# Fitting a nanobody to an Actinomycetes thioredoxin

The nanobody studied here covers one side of a helix on an Actinomycetes thioredoxin, along with the following loop, a neighboring strand and part of a second helix. This surface mixes small and nonpolar side chains with a few charged ones.

Target sequence: MRLELYTSAFCGACHAARGAVAEAVGLVPALEASEKDVAFSPDEAEARGIEATPTILLTDDDGTELFRAAGVPTVPQLLTAVARHLPGS

Starting nanobody: QVQLVESGGALVQPGGSLRLSCAASGFTVSEYFMRWYRQAPGKEREWVATISPYSGRTAYEDSVKGRFTISRDDARNTVYLQMNSLKPEDTAVYYCAKLDFYGYSYRASESWGQGTQVTVSS

A model of the two together, with the target as the first chain:
């Protein structure tokens, strides 16, 4: 299970989004994360339908989208989305 | 040098309570993610609880939610695990861990204590 953070160079809220993703990953060991700058991965961002930054996707091991947040979600919102898809939830 | 020393493990009856302590030295516990893990005989080590740096937000594995509470005492540089409503399935060696982060790589290593034995039996 993975959080994928999409960012850009002129993204005022991206620092807060990085903080939220980092805290969720630190709290839940089974959770992985990656960050992608849309300027360096434009085809991937388009394929995922990324229309704004920051955008955070929760994906399963097959890459299937489980949850999406445009903007900066709270850490509890991220944890709730993660908990719905962890084994034993 | 980083050191973690767990204590408070004991033999208790089902339904009983224990508080585990993790005394830390060589770093400030409020500045790092601190976790409890447990390992029962013949099983893989499993995550139990985490407390975040500074804000102290917590997260728990589902089987312990509502029964266990992670906390810390910054003045004593110590992390606790309060365990209530103990069950035989909670029998394990409990380990305290410090999560090391290096930037936004989202890869972490952990420093571990030696563990403390908790046994829940009738």
């Amino acid at each position: 299970m993975r959080l994928e953070l999409y960012t850009s160079a002129f993204c005022g809220a991206c620092h807060a989004a990085r903080g939220a993703v980092a805290e969720a990953v630190g709290l839940v060991p089974a959770l992985e994360a990656s960050e992608k700058d849309v300027a360096f991965s434009p085809d991937e961002a388009e394929a995922r339908g990324i229309e704004a930054t920051p955008t955070i996707l929760l994906t399963d091991d097959d890459g299937t989208e489980l949850f999406r947040a445009a903007g900066v979600p709270t850490v509890p919102q991220l944890l709730t989305a993660v908990a719905r898809h962890l084994p034993g939830s | 040098q980083v050191q973690l020393v767990e204590s408070g493990g004991a033999l208790v009856q089902p339904g009983g309570s224990l508080r585990l302590s993790c005394a830390a030295s060589g770093f400030t516990v409020s500045e790092y993610f601190m976790r409890w893990y447990r390992q029962a005989p013949g099983k893989e080590r499993e995550w139990v609880a985490t407390i975040s740096p500074y804000s102290g937000r917590t997260a728990y594995e589902d089987s312990v939610k509502g029964r266990f509470t992670i906390s810390r005492d910054d003045a004593r540089n110590t992390v606790y695990l309060q365990m209530n409503s103990l069950k035989p399935e909670d029998t394990a060696v409990y380990y305290c861990a410090k999560l090391d982060f290096y930037g936004y790589s989202y890869r972490a290593s952990e420093s571990w204590g030696q563990g403390t034995q908790v046994t829940v039996s009738s």

All structures and outcomes here are computed predictions, untested by experiment. Numbering runs sequentially along each chain rather than following an antibody scheme. Each variant is made from, and compared with, the best design so far, called the incumbent.

## Variant 1

Problem: What does R57Y, in the binder's CDR2, do?

Solution: It is predicted to strengthen binding and is kept. Arginine forms a salt bridge with target E23 and touches L27 and V75. Tyrosine gives up the salt bridge, stays against those residues and reaches P76. Its ring may suit this partly nonpolar patch better than a flexible, charged chain. Elsewhere, binder Y104 loses contact with target R18.

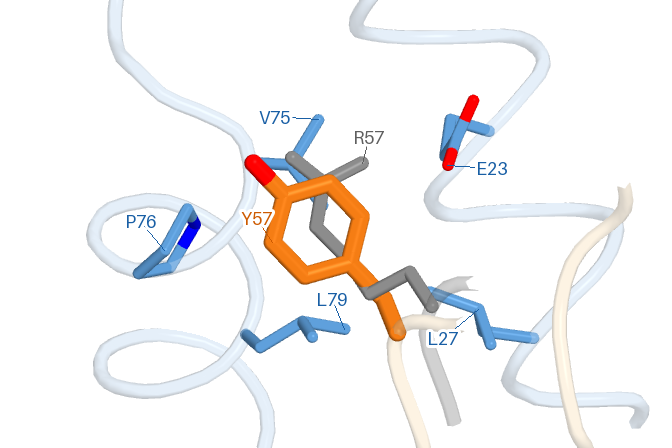
R57Y beside target E23, L27, V75 and P76, with the old side chain gray, the new one orange and target residues blue. Throughout, dashed lines are the polar contacts of just the one model drawn; only those that persist from model to model count as bonds in the text.

## Variant 2

Problem: How does F33H/S55T, spanning CDR1 and CDR2, fare?

Solution: The pair is predicted to strengthen binding and joins the incumbent. Like phenylalanine, H33 rests on target E23 and G26, but it also touches L27 and hydrogen-bonds to the E23 backbone. T55 preserves serine's hydrogen bond to E23. The new backbone bond is a plausible cause, though this variant cannot separate the mutations.

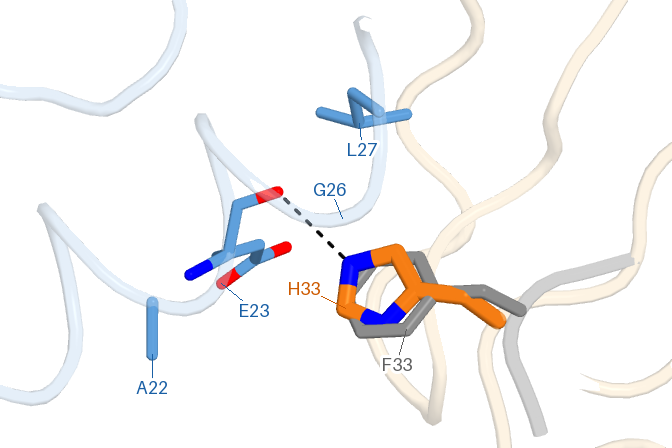
F33H beside target A22, E23, G26 and L27.

## Variant 3

Problem: What follows from lengthening a CDR3 side chain with A108K?

Solution: Predicted binding is essentially unchanged, so the incumbent stays. Alanine has no lasting contact, whereas lysine lies against target V25 and hydrogen-bonds to the L31 backbone. The cost of immobilizing a long side chain may offset these gains.

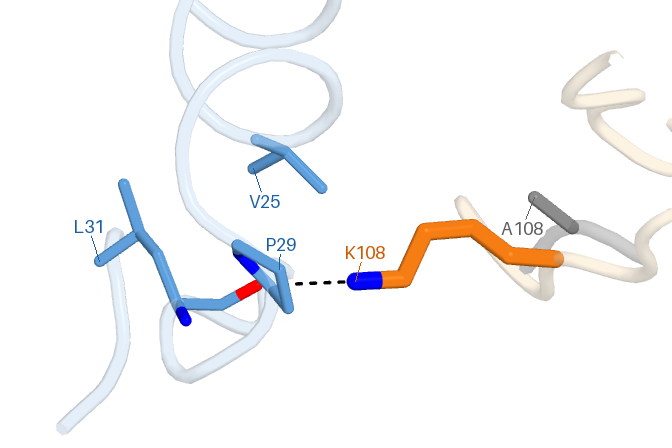
A108K near target V25, P29 and L31.

## Variant 4

Problem: How does S52N/P53Y/L99T/Y106F, across CDR2 and CDR3, compare?

Solution: It is predicted to weaken binding greatly and is dropped. In the incumbent, S52 hydrogen-bonds to target E23 and touches L27, P53 grazes E23, L99 meets G26, and Y106 covers V21, A22, A33 and S34. The variant cannot be placed reliably on the target, so its contacts are unknown, and no single mutation can be blamed.

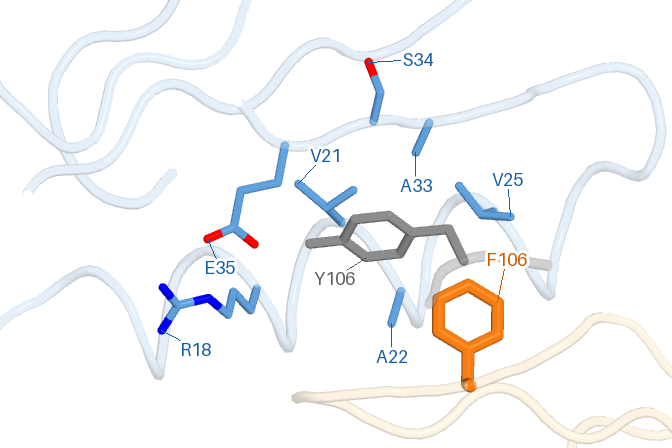
Y106F laid onto the earlier design's pose, near target V21, A22, A33 and S34.

## Variant 5

Problem: What happens when S30R/Y54R/Y104G/A108K alters all three CDRs?

Solution: This combination is predicted to strengthen binding and becomes the incumbent. K108 again reaches target V25 and the L31 backbone, while binder positions 30, 54 and 104 have no stable contact before or after. Since A108K alone is neutral, the gain seems to require at least one of the other mutations, but the contacts do not explain how.

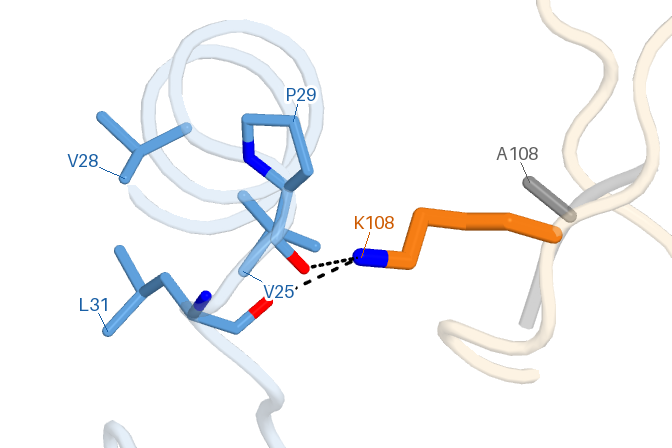
A108K beside target V25, V28, P29 and L31.

## Variant 6

Problem: What is the effect of R35I, at the end of CDR1?

Solution: The mutation is predicted to weaken binding, so R35 stays. Arginine hydrogen-bonds to the backbone of target G26 and leans on P29. Isoleucine, shorter and without a side-chain donor, does neither. Binder K108 gains bonds to the V25 and V28 backbones, apparently without making up the loss.

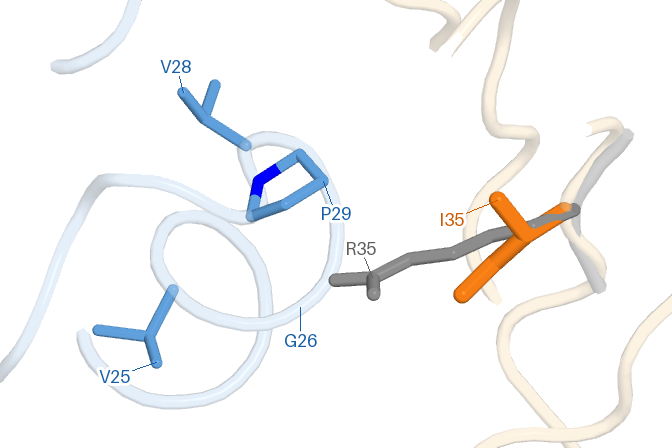
R35I near target V25, G26, V28 and P29.

## Variant 7

Problem: How does the more hydrophobic pair H33F/K108V, in CDR1 and CDR3, perform?

Solution: It is predicted to weaken binding and is set aside. F33 still touches target E23 and G26 but loses L27 and the E23 backbone bond. V108 loses lysine's contacts with V25 and L31. Binder R35 gains a bond to the V25 backbone, while S52 no longer rests against E23. Either mutation could be responsible.

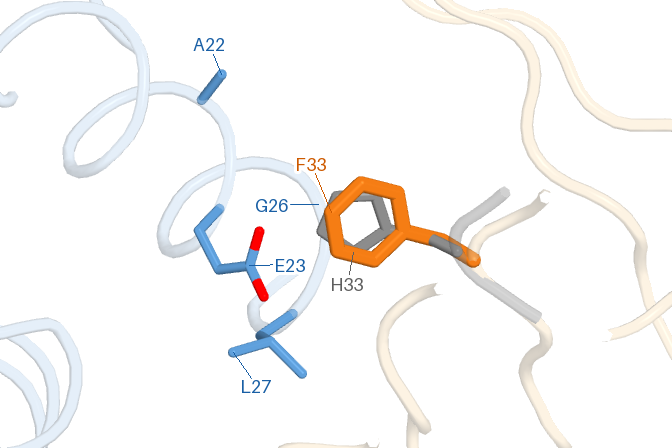
H33F beside target A22, E23, G26 and L27.

## Variant 8

Problem: What does E31D, in CDR1, do?

Solution: Predicted binding stays about level, and E31 is retained. Neither side chain engages the target steadily, so shortening it while keeping the charge probably changes little at the interface.

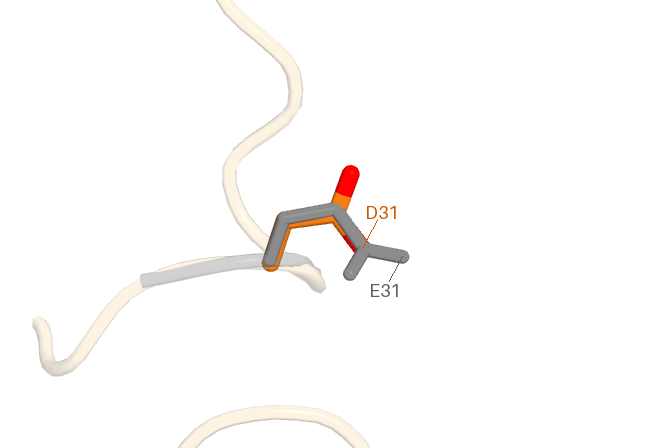
E31D, with no target residue close enough to draw.

## Variant 9

Problem: How does the CDR2 reversion Y57R fare in the present incumbent?

Solution: It is predicted to weaken binding sharply, so tyrosine stays. Arginine keeps the contacts with target E23, V75 and P76, adds L27 and restores the E23 salt bridge, while binder F101 shifts from target G26 to A22. These contacts do not explain the loss. The ring may simply fit better, and an exposed salt bridge often contributes little because water competes for both charges.

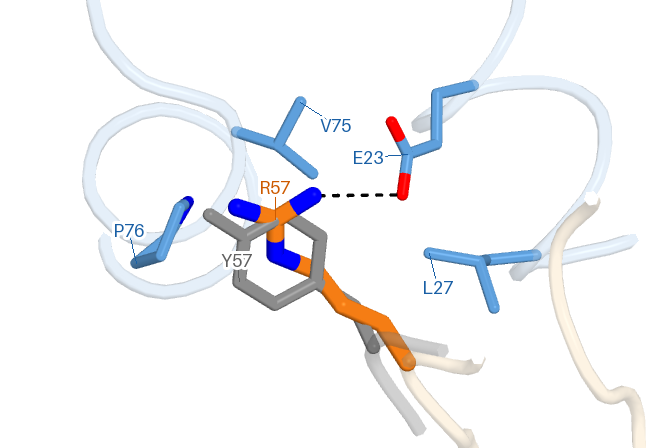
Y57R beside target E23, L27, V75 and P76.

## Variant 10

Problem: What does H33F do on its own in CDR1?

Solution: Alone, it is predicted to weaken binding, and H33 remains. Both rings contact target E23, G26 and L27, but only histidine can hydrogen-bond to the E23 backbone. That bond likely matters, and a new contact between binder Y57 and target L27 does not compensate. This supports a role for histidine in variant 2.

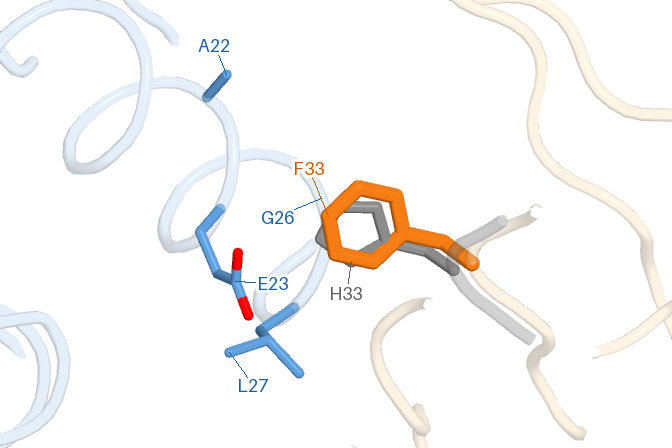
H33F near target A22, E23, G26 and L27.

## Variant 11

Problem: What comes of a smaller CDR3 side chain, L99V?

Solution: Little change in binding is predicted, and the incumbent stands. Valine loses leucine's contact with target G26, while binder K108 gains a bond to the V25 backbone. The leucine contact appears dispensable or easily offset.

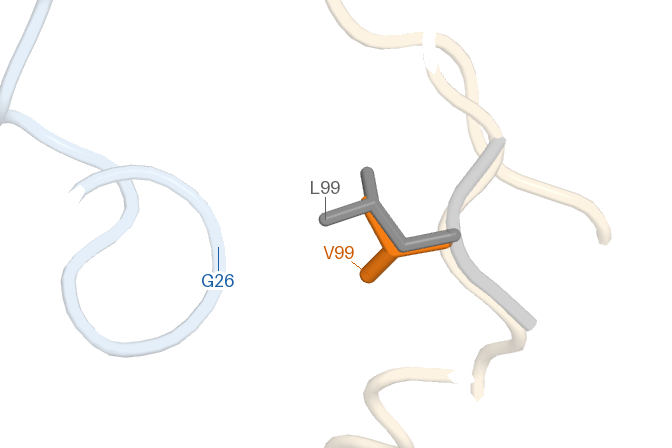
L99V near target G26.

## Variant 12

Problem: How does Y106L, in CDR3, compare?

Solution: This mutation is predicted to weaken binding and is not kept. Leucine retains tyrosine's contacts with target V21, A22, A33 and S34 and adds R18. Binder Y57 and F101 gain L27 and A22 respectively, but K108 loses its bond to the L31 backbone. That loss, or poorer coverage without a flat ring, may account for the result.

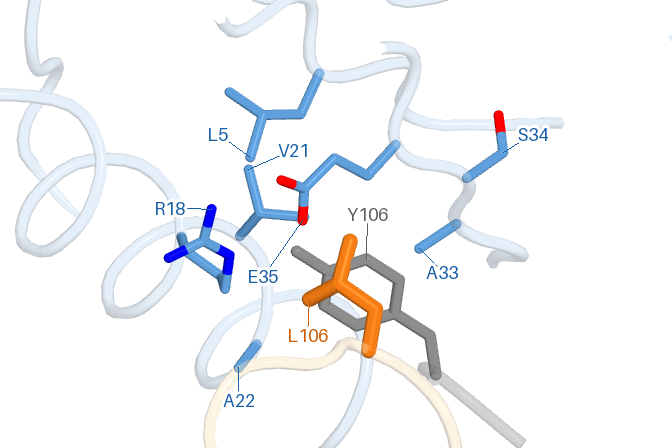
Y106L beside target R18, V21, A22, A33 and S34.

## Variant 13

Problem: What comes of a larger CDR3 side chain, L99Y?

Solution: It is predicted to weaken binding severely, so L99 stays. Leucine sits against target G26, whereas the tyrosine variant yields no dependable bound structure. Because valine is tolerated, crowding by the bulky ring is a reasonable inference.

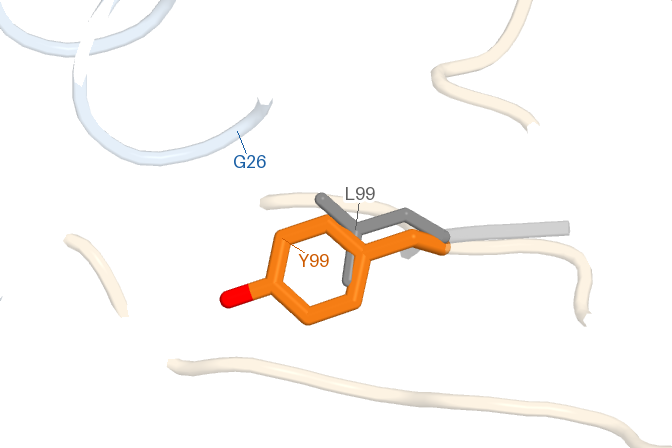
L99Y near target G26.

## Variant 14

Problem: What does H33F/R54G/Y57R/S105T do across the three CDRs?

Solution: The set is predicted to weaken binding greatly and is discarded. F33 lacks the bond to the target E23 backbone, binder T55 loses its own E23 bond, and S52 leaves L27, although R57 regains the salt bridge. Positions 54 and 105 have no steady contact either way. H33F and Y57R are each unfavorable alone and probably explain much of the decline.

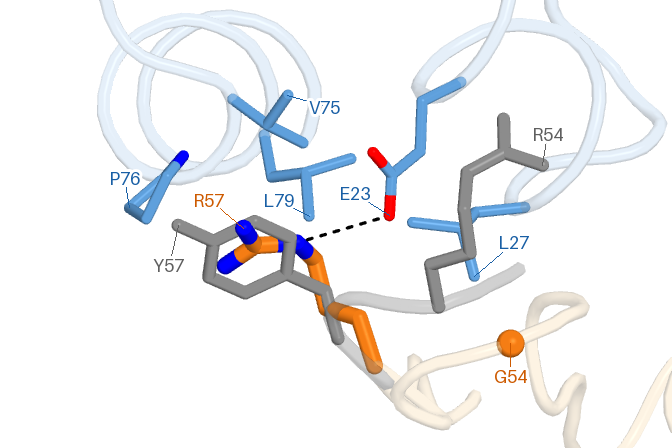
Y57R and R54G, with target E23, L27, V75 and P76.

## Variant 15

Problem: What is the effect of E110L, in CDR3?

Solution: It is predicted to strengthen binding and is carried forward. Neither residue touches the target consistently, though binder F101 moves from target G26 to A22. Removing the charge may alter how the loop settles, but the contacts offer no clear explanation.

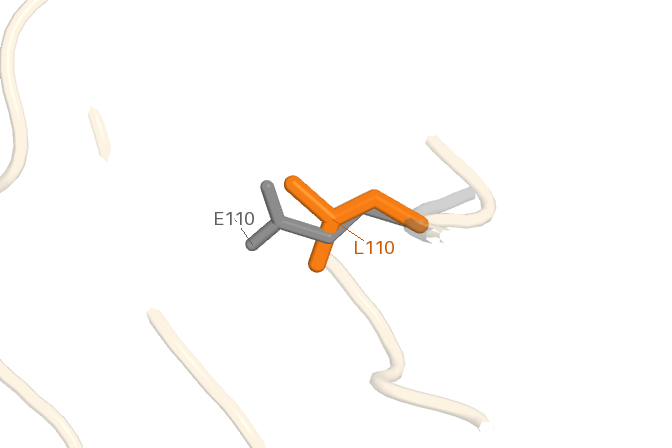
E110L, with no target residue close enough to draw.

## Variant 16

Problem: How does R35L/T50L/F101T/Y106L, involving every CDR, fare?

Solution: Together these mutations are predicted to weaken binding drastically, and none is kept. In the incumbent, R35 and T50 hydrogen-bond to the backbones of target G26 and L27, F101 covers A22 and V25, and Y106 spans helix and strand. No trustworthy placement emerges for the variant. Removing both the bonding groups and the rings is plausibly costly, but individual shares are unknown.

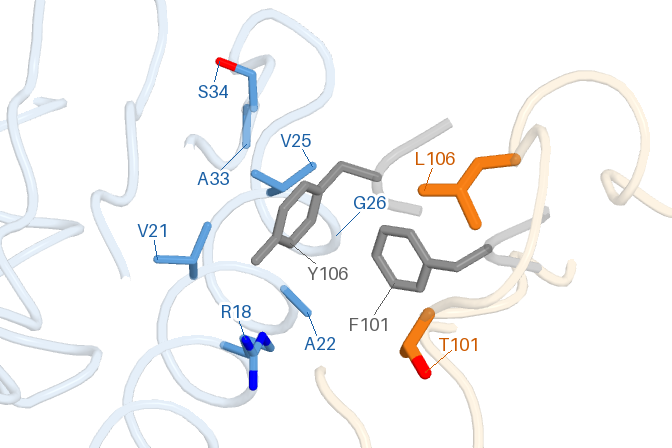
Y106L and F101T laid onto the earlier design's pose, near target V21, A22, V25 and A33.

## Variant 17

Problem: What does T55K, in CDR2, do?

Solution: Binding is predicted to remain much the same, and T55 stays. Threonine hydrogen-bonds to target E23, while lysine finds no steady partner despite its complementary charge. This bond therefore seems less important than the one from H33.

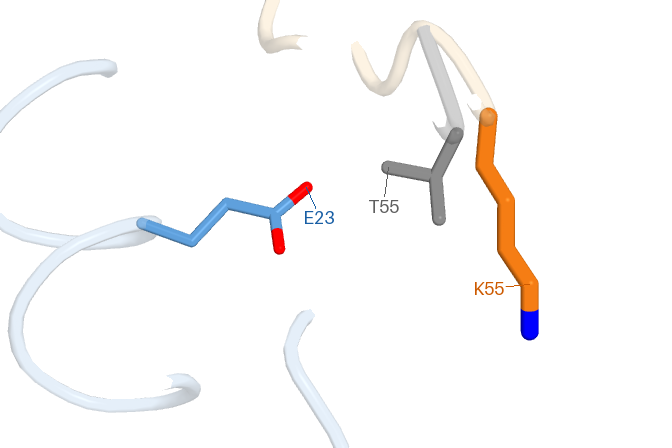
T55K near target E23.

## What this target wants

The best design is variant 15, carrying S30R/F33H/Y54R/S55T/R57Y/Y104G/A108K/E110L. It is predicted to bind far more strongly than the starting nanobody, with a confidently modelled interface.

Final sequence: QVQLVESGGALVQPGGSLRLSCAASGFTVREYHMRWYRQAPGKEREWVATISPRTGYTAYEDSVKGRFTISRDDARNTVYLQMNSLKPEDTAVYYCAKLDFYGGSYRKSLSWGQGTQVTVSS

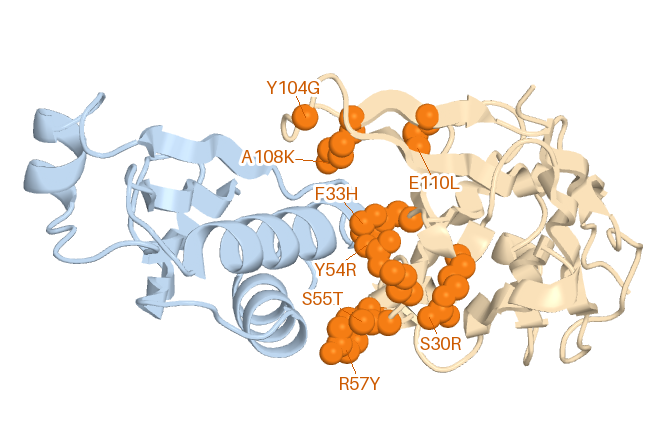
The final complex, with the target pale blue, the binder pale orange and side chains that differ from the start shown as orange spheres.

The predictions favor polar side chains that reach the target's backbone near the end of the helix: binder H33 to E23, and R35 to G26. T50 makes a similar bond to L27 and framework W47 rests on P29, though neither is tested alone. On either flank the predictions favor aromatic rings, with binder Y57 against target V75 and P76, and Y106 across V21, A22, A33 and S34.

L110 and the group R30, R54, G104 and K108 are also favored, for reasons the contacts leave unclear. Position 55 tolerates lysine, and position 99 accepts leucine or valine. The predictions argue against tyrosine at 99, leucine at 106, nonpolar replacements at 33 or 35, and trading the ring at 57 for a salt bridge.